Mutational analysis of a nanobody against a BON domain-containing protein

The target is a BON domain-containing protein from Actinomycetota.

Target sequence: MSDMANTAIDDRASAERVREHADELRAAAHEIGVTDVRLLDNGVVVVHSDDPGYRHVIALVGRARDIVGSYVHVITDDVPAAVGAPPL

Starting nanobody (VHH) binder, numbered sequentially: QVQLVESGGGLVQSGDSLRLSCTASGRTFRILRTGWYRQAPGKRRELVADIFIFGIKSYADSVKGRFTISRDNTKDTVYLQMNSLKPEDTAVYYCNARYQFSPDDYWGKGTQVTVSS

Predicted structure:
């Protein structure tokens, strides 16, 4: 379980921080099975997922936190905020 | 619309315990991450503890070993058990939630915790 490391990590990853890890994030998304990975200017990652239980989104949040070192928020492309998000 | 309601704050003495609760009301969706934050007068709001839907928990160094975050999935409620309270823990405590349907953070109104010597 998460225990001691990085309890003082920055709240949410910036878009710049997310882009620094773009290759790793795309690879993780591919392994998990989410597609069409995009990034909003505020650091929010947008994905397409057919899983009604959002298990893939949940998995990506976990992997992205490990990759980036801080929380990366992920939303699905079926919500208004996702419109027009450019590719990661 | 989602609303978060904190409860359990109060005035206690150094060494006492309190348990804070954060309950989401309105439309119920799966919460990706719930965080407890605190803000003392003149200070920036700081993350105290968080819990992810997949079970991972994290704590600020200043509270590690004294505070425990937990979730009761049957009540859609997240708890912060605060033991061995110190005057330095005095703050307004806020609950924060993040969901897959919105880029926004959702915040409660806060609950005051005051620890006297």
């Amino acid at each position: 379980m998460s225990d001691m490391a990085n309890t003082a990590i920055d709240d949410r990853a910036s878009a710049e921080r997310v882009r620094e890890h773009a290759d790793e994030l795309r690879a993780a998304a591919h392994e998990i099975g989410v597609t069409d990975v995009r990034l909003l200017d505020n650091g929010v990652v947008v994905v397409h997922s057919d899983d009604p239980g959002y298990r893939h989104v949940i998995a990506l949040v976990g992997r992205a936190r490990d990759i980036v070192g801080s929380y990366v928020h992920v939303i699905t492309d079926d919500v208004p905020a996702a419109v027009g998000a450019p590719p990661l | 619309q989602v609303q978060l309601v904190e409860s359990g704050g109060g005035l206690v003495q150094s060494g006492d315990s309190l348990r804070l609760s954060c309950t989401a009301s309105g439309r119920t969706f799966r919460i990706l991450r719930t965080g407890w934050y605190r803000q003392a007068p003149g200070k920036r709001r700081e993350l105290v503890a968080d819990i992810f839907i997949f079970g991972i928990k994290s704590y600020a160094d200043s509270v590690k070993g004294r505070f425990t975050i937990s979730r009761d999935n049957t009540k859609d409620t997240v708890y912060l058990q605060m033991n061995s309270l110190k005057p330095e823990d005095t703050a307004v405590y806020y609950c924060n939630a993040r969901y897959q349907f919105s880029p926004d953070d959702y915040w409660g109104k806060g609950t005051q915790v005051t620890v006297s010597s």

No experimental measurements are used; all structures and binding effects are computational predictions.

In trial 1, model output for F52K/R98Y indicates severely impaired binding. In the parent sequence, binder F52 rests against target V61, R65 and Y71, while binder R98 forms a salt bridge with target D11. The variant cannot be placed reliably on the target, and the effects of the two mutations cannot be separated.

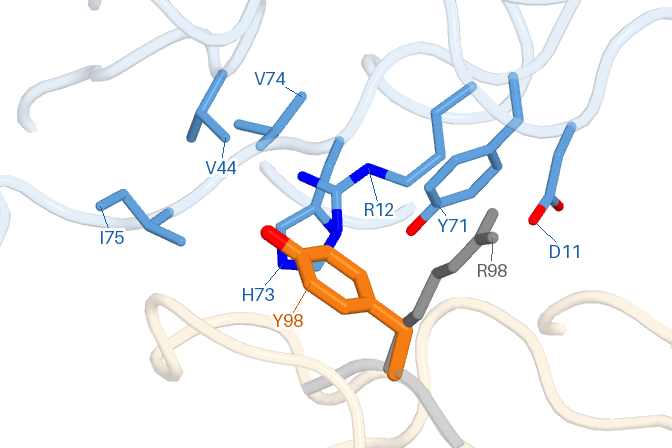
R98Y is laid onto the parent pose near target D11, R12, Y71 and H73, with the old side chain gray, the new one orange and target residues blue. The close-ups each come from a single predicted structure, whose polar contacts are dashed; some don't hold up in repeat predictions, and the text doesn't count them.

In trial 2, the R98D mutation is predicted to compromise affinity. The binder shifts, and the aspartate pairs with target R12, whereas the arginine pairs with target D11. With opposite charges adjacent on the target, either charge at binder position 98 probably meets some repulsion.

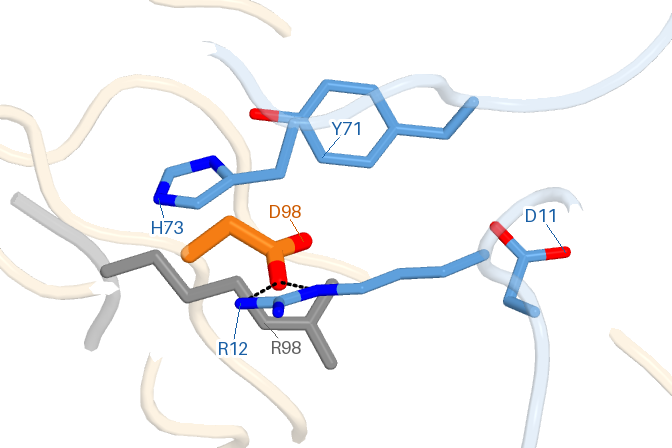
R98D is shown with target D11, R12, Y71 and H73.

In trial 3, D105T is expected to leave the nanobody far less able to bind. Binder D105 forms a salt bridge with target R12, which threonine cannot supply, and no dependable binding geometry emerges without it. That pairing appears to outweigh the aspartate's unfavorable proximity to target D11. The starting design remains the parent sequence.

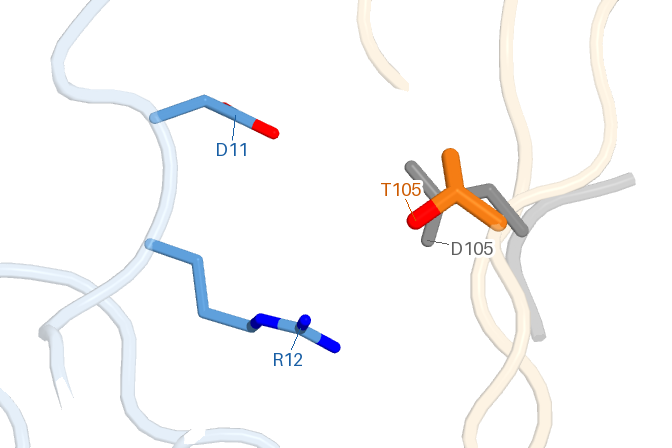
D105T is shown with target D11 and R12.

In trial 4, modelling of Y59F/F101R indicates improved binding. Binder F101 only grazes target V79, whereas arginine, in a shifted pose, lies against V79, hydrogen bonds to target Y54 and forms a salt bridge with target D78. Binder position 59 makes no lasting contact with either side chain, so F101R is the likelier cause, although it is not tested alone. Both mutations enter the parent sequence.

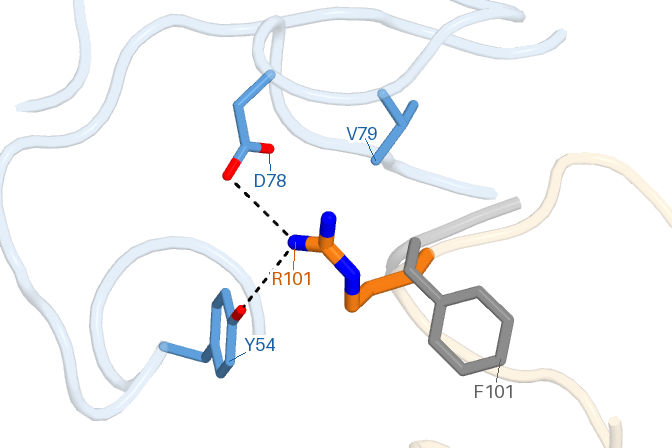
F101R is shown with target Y54, D78 and V79.

In trial 5, the R98N mutation boosts predicted affinity. Asparagine keeps the contact with target Y71 and sheds both the salt bridge to target D11 and the like-charge encounter with target R12. The pose adjusts, and binder Y37 moves its hydrogen bond from D11 to the backbone of target D10. Together with R98D, this suggests that a neutral amide suits the mixed charges here better than either charged residue. R98N is carried forward.

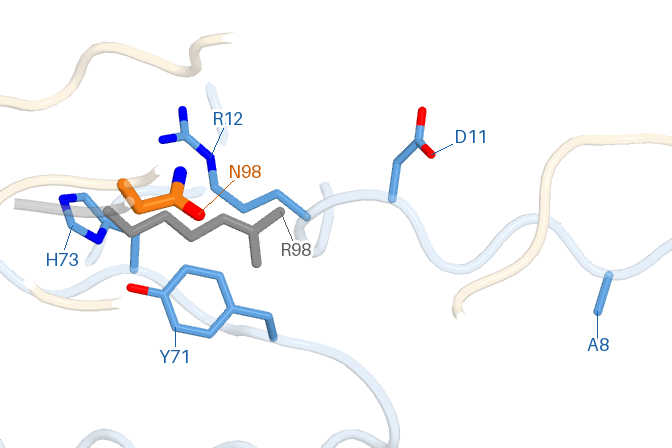
R98N is shown with target D11, R12, Y71 and H73.

In trial 6, Y99F is expected to leave the nanobody about as able to bind as before. Binder residue 99 hydrogen bonds to target H73 through its backbone in both cases, so the tyrosine hydroxyl seems dispensable. The parent sequence keeps Y99.

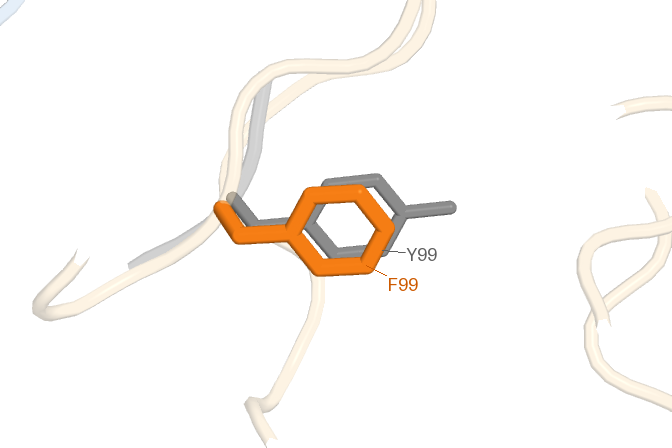
Y99F is shown with no target residue near enough to draw.

In trial 7, model output for F54Q indicates essentially unaltered binding. Glutamine touches target I58 as the binder's phenylalanine does, suggesting that this contact does not require an aromatic ring. The mutation is not retained.

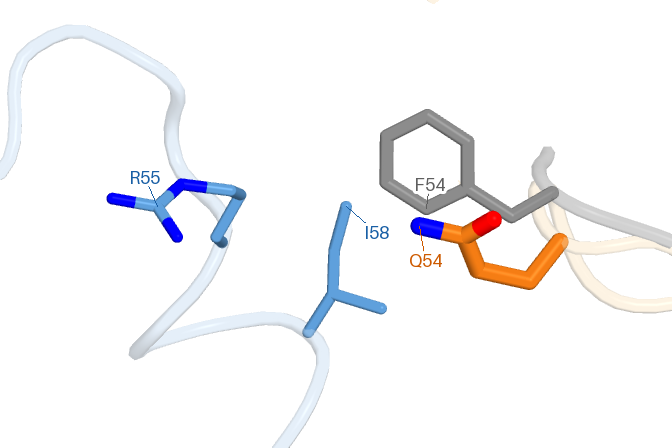
F54Q is shown with target R55 and I58.

In trial 8, the L32A/F52D mutations sharply compromise computed affinity. Binder L32 lies against target I58, but alanine only brushes target Y71 and H73. Aspartate at binder position 52 loses the ring's contacts with target V61, R65 and Y71. Both changes remove nonpolar surface, and either or both may be responsible.

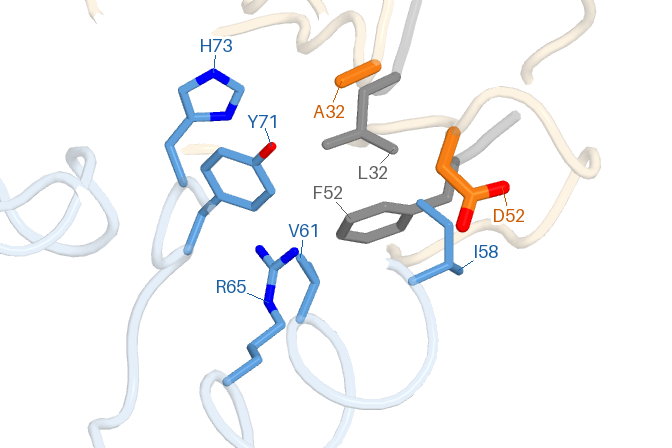
L32A and F52D are shown with target I58, V61, R65, Y71 and H73.

In trial 9, F52S is predicted to leave the nanobody less able to bind. Serine makes no persistent contact where the binder's phenylalanine spans target V61, R65 and Y71. A salt bridge gained between binder D105 and target R12 does not compensate, which suggests that covering this patch matters in its own right.

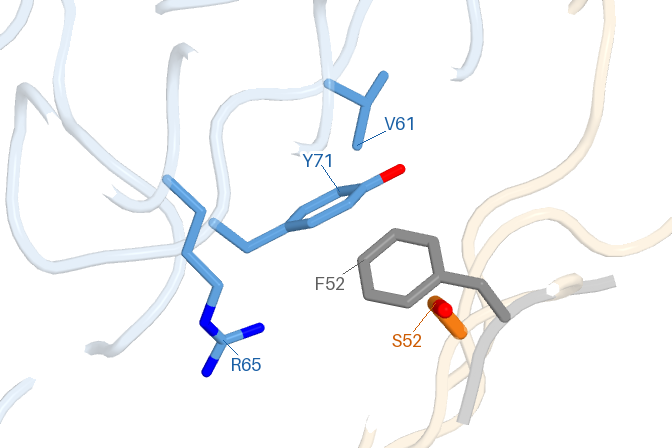
F52S is shown with target V61, R65 and Y71.

In trial 10, modelling of D50L/P103G indicates greatly impaired binding. In the parent sequence, binder D50 forms a salt bridge with target R65, while binder P103 touches target A81 and makes a backbone hydrogen bond to target R12. The variant yields no reliable complex. Loss of the charge pair and a more flexible CDR3 loop are both plausible causes, but neither is isolated.

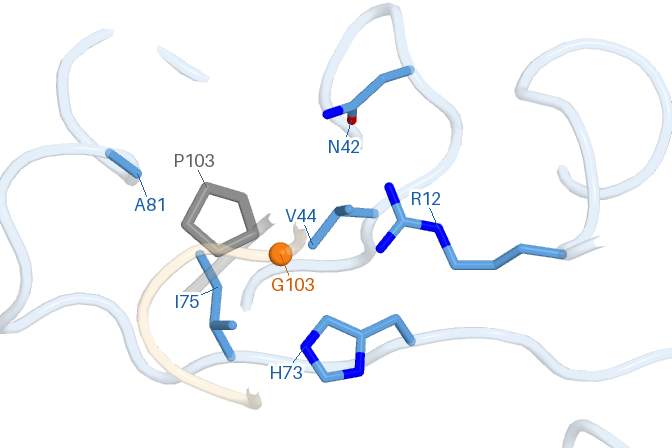
P103G is laid onto the parent pose near target R12, N42, V44 and A81.

In trial 11, the R101G mutation is predicted to compromise affinity severely. Glycine only skims target I75 and V79, and the binder loses its salt bridge to target D78 and a backbone hydrogen bond to target Y54. This supports a role for arginine's reach and charge, although glycine may also loosen the loop.

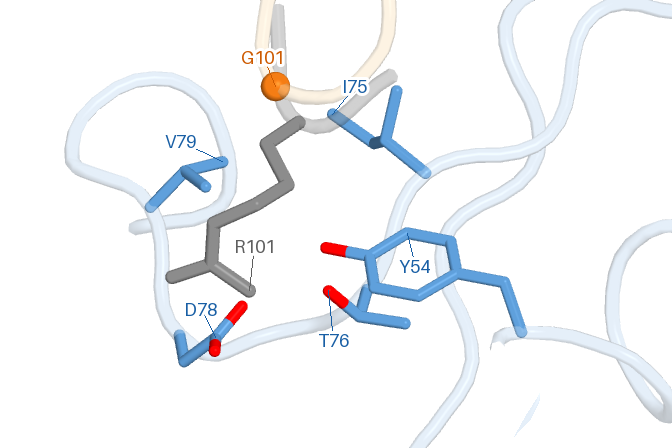
R101G is shown with target Y54, I75, D78 and V79.

In trial 12, S102P is expected to leave the nanobody much less able to bind. Binder S102 hydrogen bonds to target H73 through its backbone, and the variant has no well-defined placement. Proline lacks an amide hydrogen and restricts the main chain, so it may disrupt that bond or the loop shape supporting it.

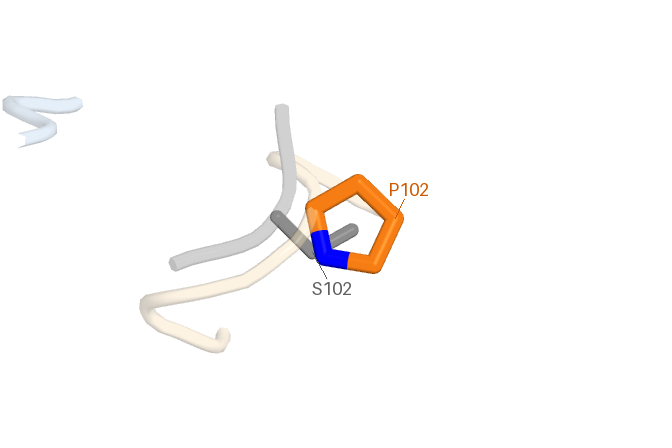
S102P is shown with no target residue near enough to draw.

In trial 13, model output for R33T indicates impaired binding. Threonine still touches target Y71 and removes a positive charge near target R65, so the local contacts do not explain the result. The cost may be indirect, since binder F52 loses its own contact with Y71. The parent sequence is still that of trial 5.

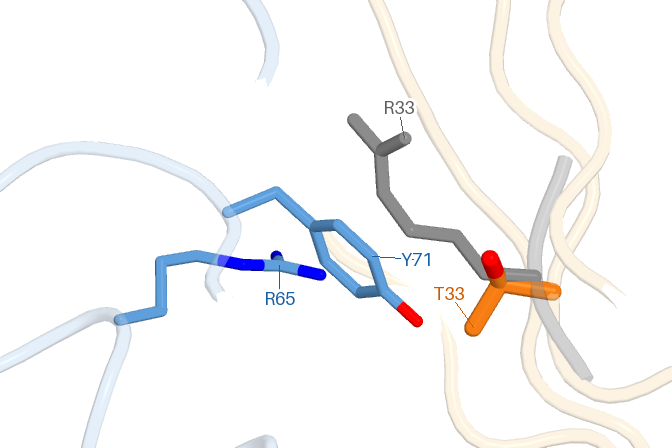
R33T is shown with target R65 and Y71.

In trial 14, the Q100F mutation boosts computed affinity. Binder Q100 contacts only target Y54, whereas phenylalanine also reaches V57 and I58 on the target helix, probably burying more of this hydrophobic surface. Binder L32 loses contact with I58, while binder D105 regains its salt bridge with target R12 and binder P103 adds a backbone hydrogen bond to target N42. Q100F joins the parent sequence.

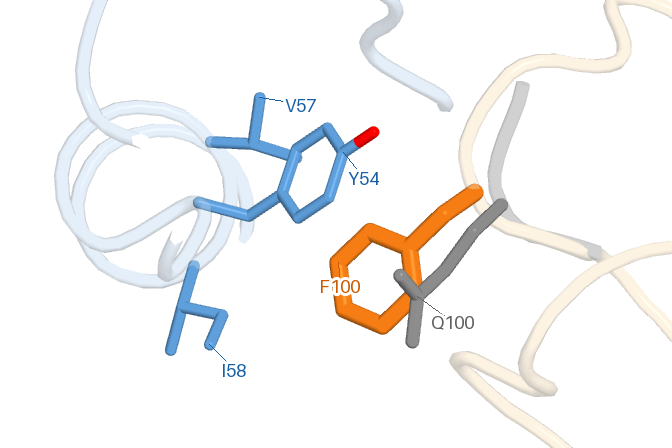
Q100F is shown with target Y54, V57 and I58.

In trial 15, F52D alone is predicted to leave the nanobody far less able to bind. Aspartate forms a salt bridge with target R65 but gives up the ring's contacts with target V61 and Y71. The pose shifts, separating binder F100 from target I58 and breaking the salt bridge between binder R45 and target D11. The new charge pair appears to be a poor substitute for aromatic packing.

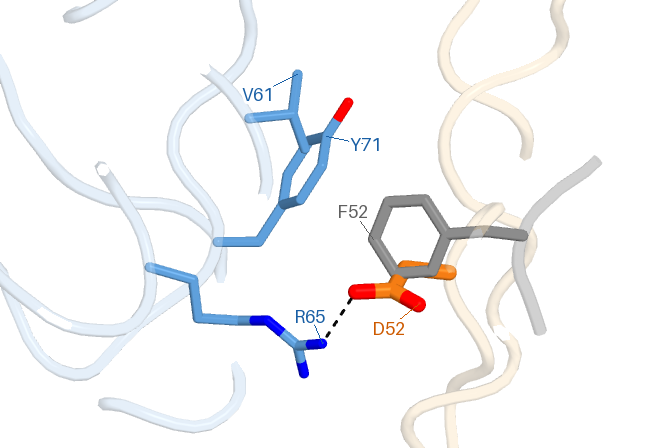
F52D is shown with target V61, R65 and Y71.

In trial 16, modelling of R33W/D105F indicates strongly impaired binding. Binder W33 preserves contact with target Y71, and binder F105 lies against target R12 but cannot form the aspartate's salt bridge. Losing that bridge would fit the result for D105T, but R33T also lowers predicted affinity, so both mutations may contribute. Neither is kept.

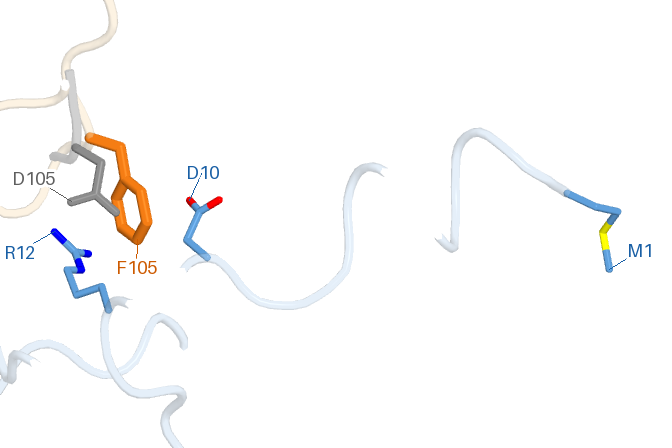
D105F is shown with target M1, D10 and R12.

The best design, Y59F/R98N/Q100F/F101R, is predicted to bind far better than the starting nanobody and has this sequence: QVQLVESGGGLVQSGDSLRLSCTASGRTFRILRTGWYRQAPGKRRELVADIFIFGIKSFADSVKGRFTISRDNTKDTVYLQMNSLKPEDTAVYYCNANYFRSPDDYWGKGTQVTVSS

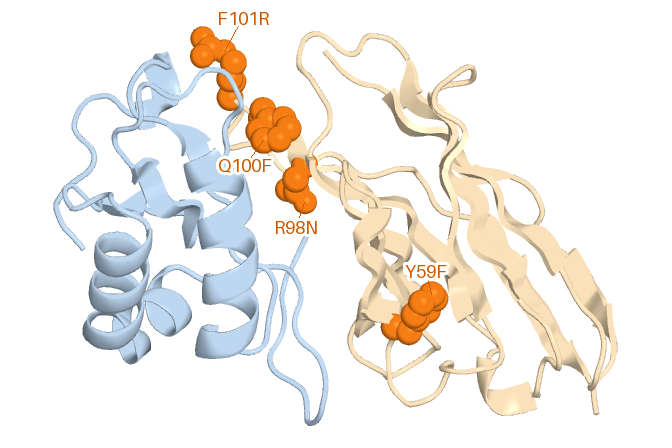
The final complex is shown with the target pale blue, the binder pale orange and side chains that differ from the start as orange spheres.

The predictions favor a binder that covers two largely nonpolar patches with aromatic rings: F52 against target V61, R65 and Y71, and F100 against target Y54, V57 and I58. Around these, they favor complementary charges, with binder R101 facing target D78 and binder D105 facing target R12. Binder D50 and R45 also pair with target R65 and D11, respectively, although neither is tested alone. Neutral asparagine is preferred at binder position 98 and arginine at 33, while positions 54 and 99 tolerate the substitutions tried. The predictions argue against small or charged residues at binder position 52, a charge at 98, loss of the acid at 105, and glycine at 101 or proline at 102, in the stretch of CDR3 whose backbone engages target H73.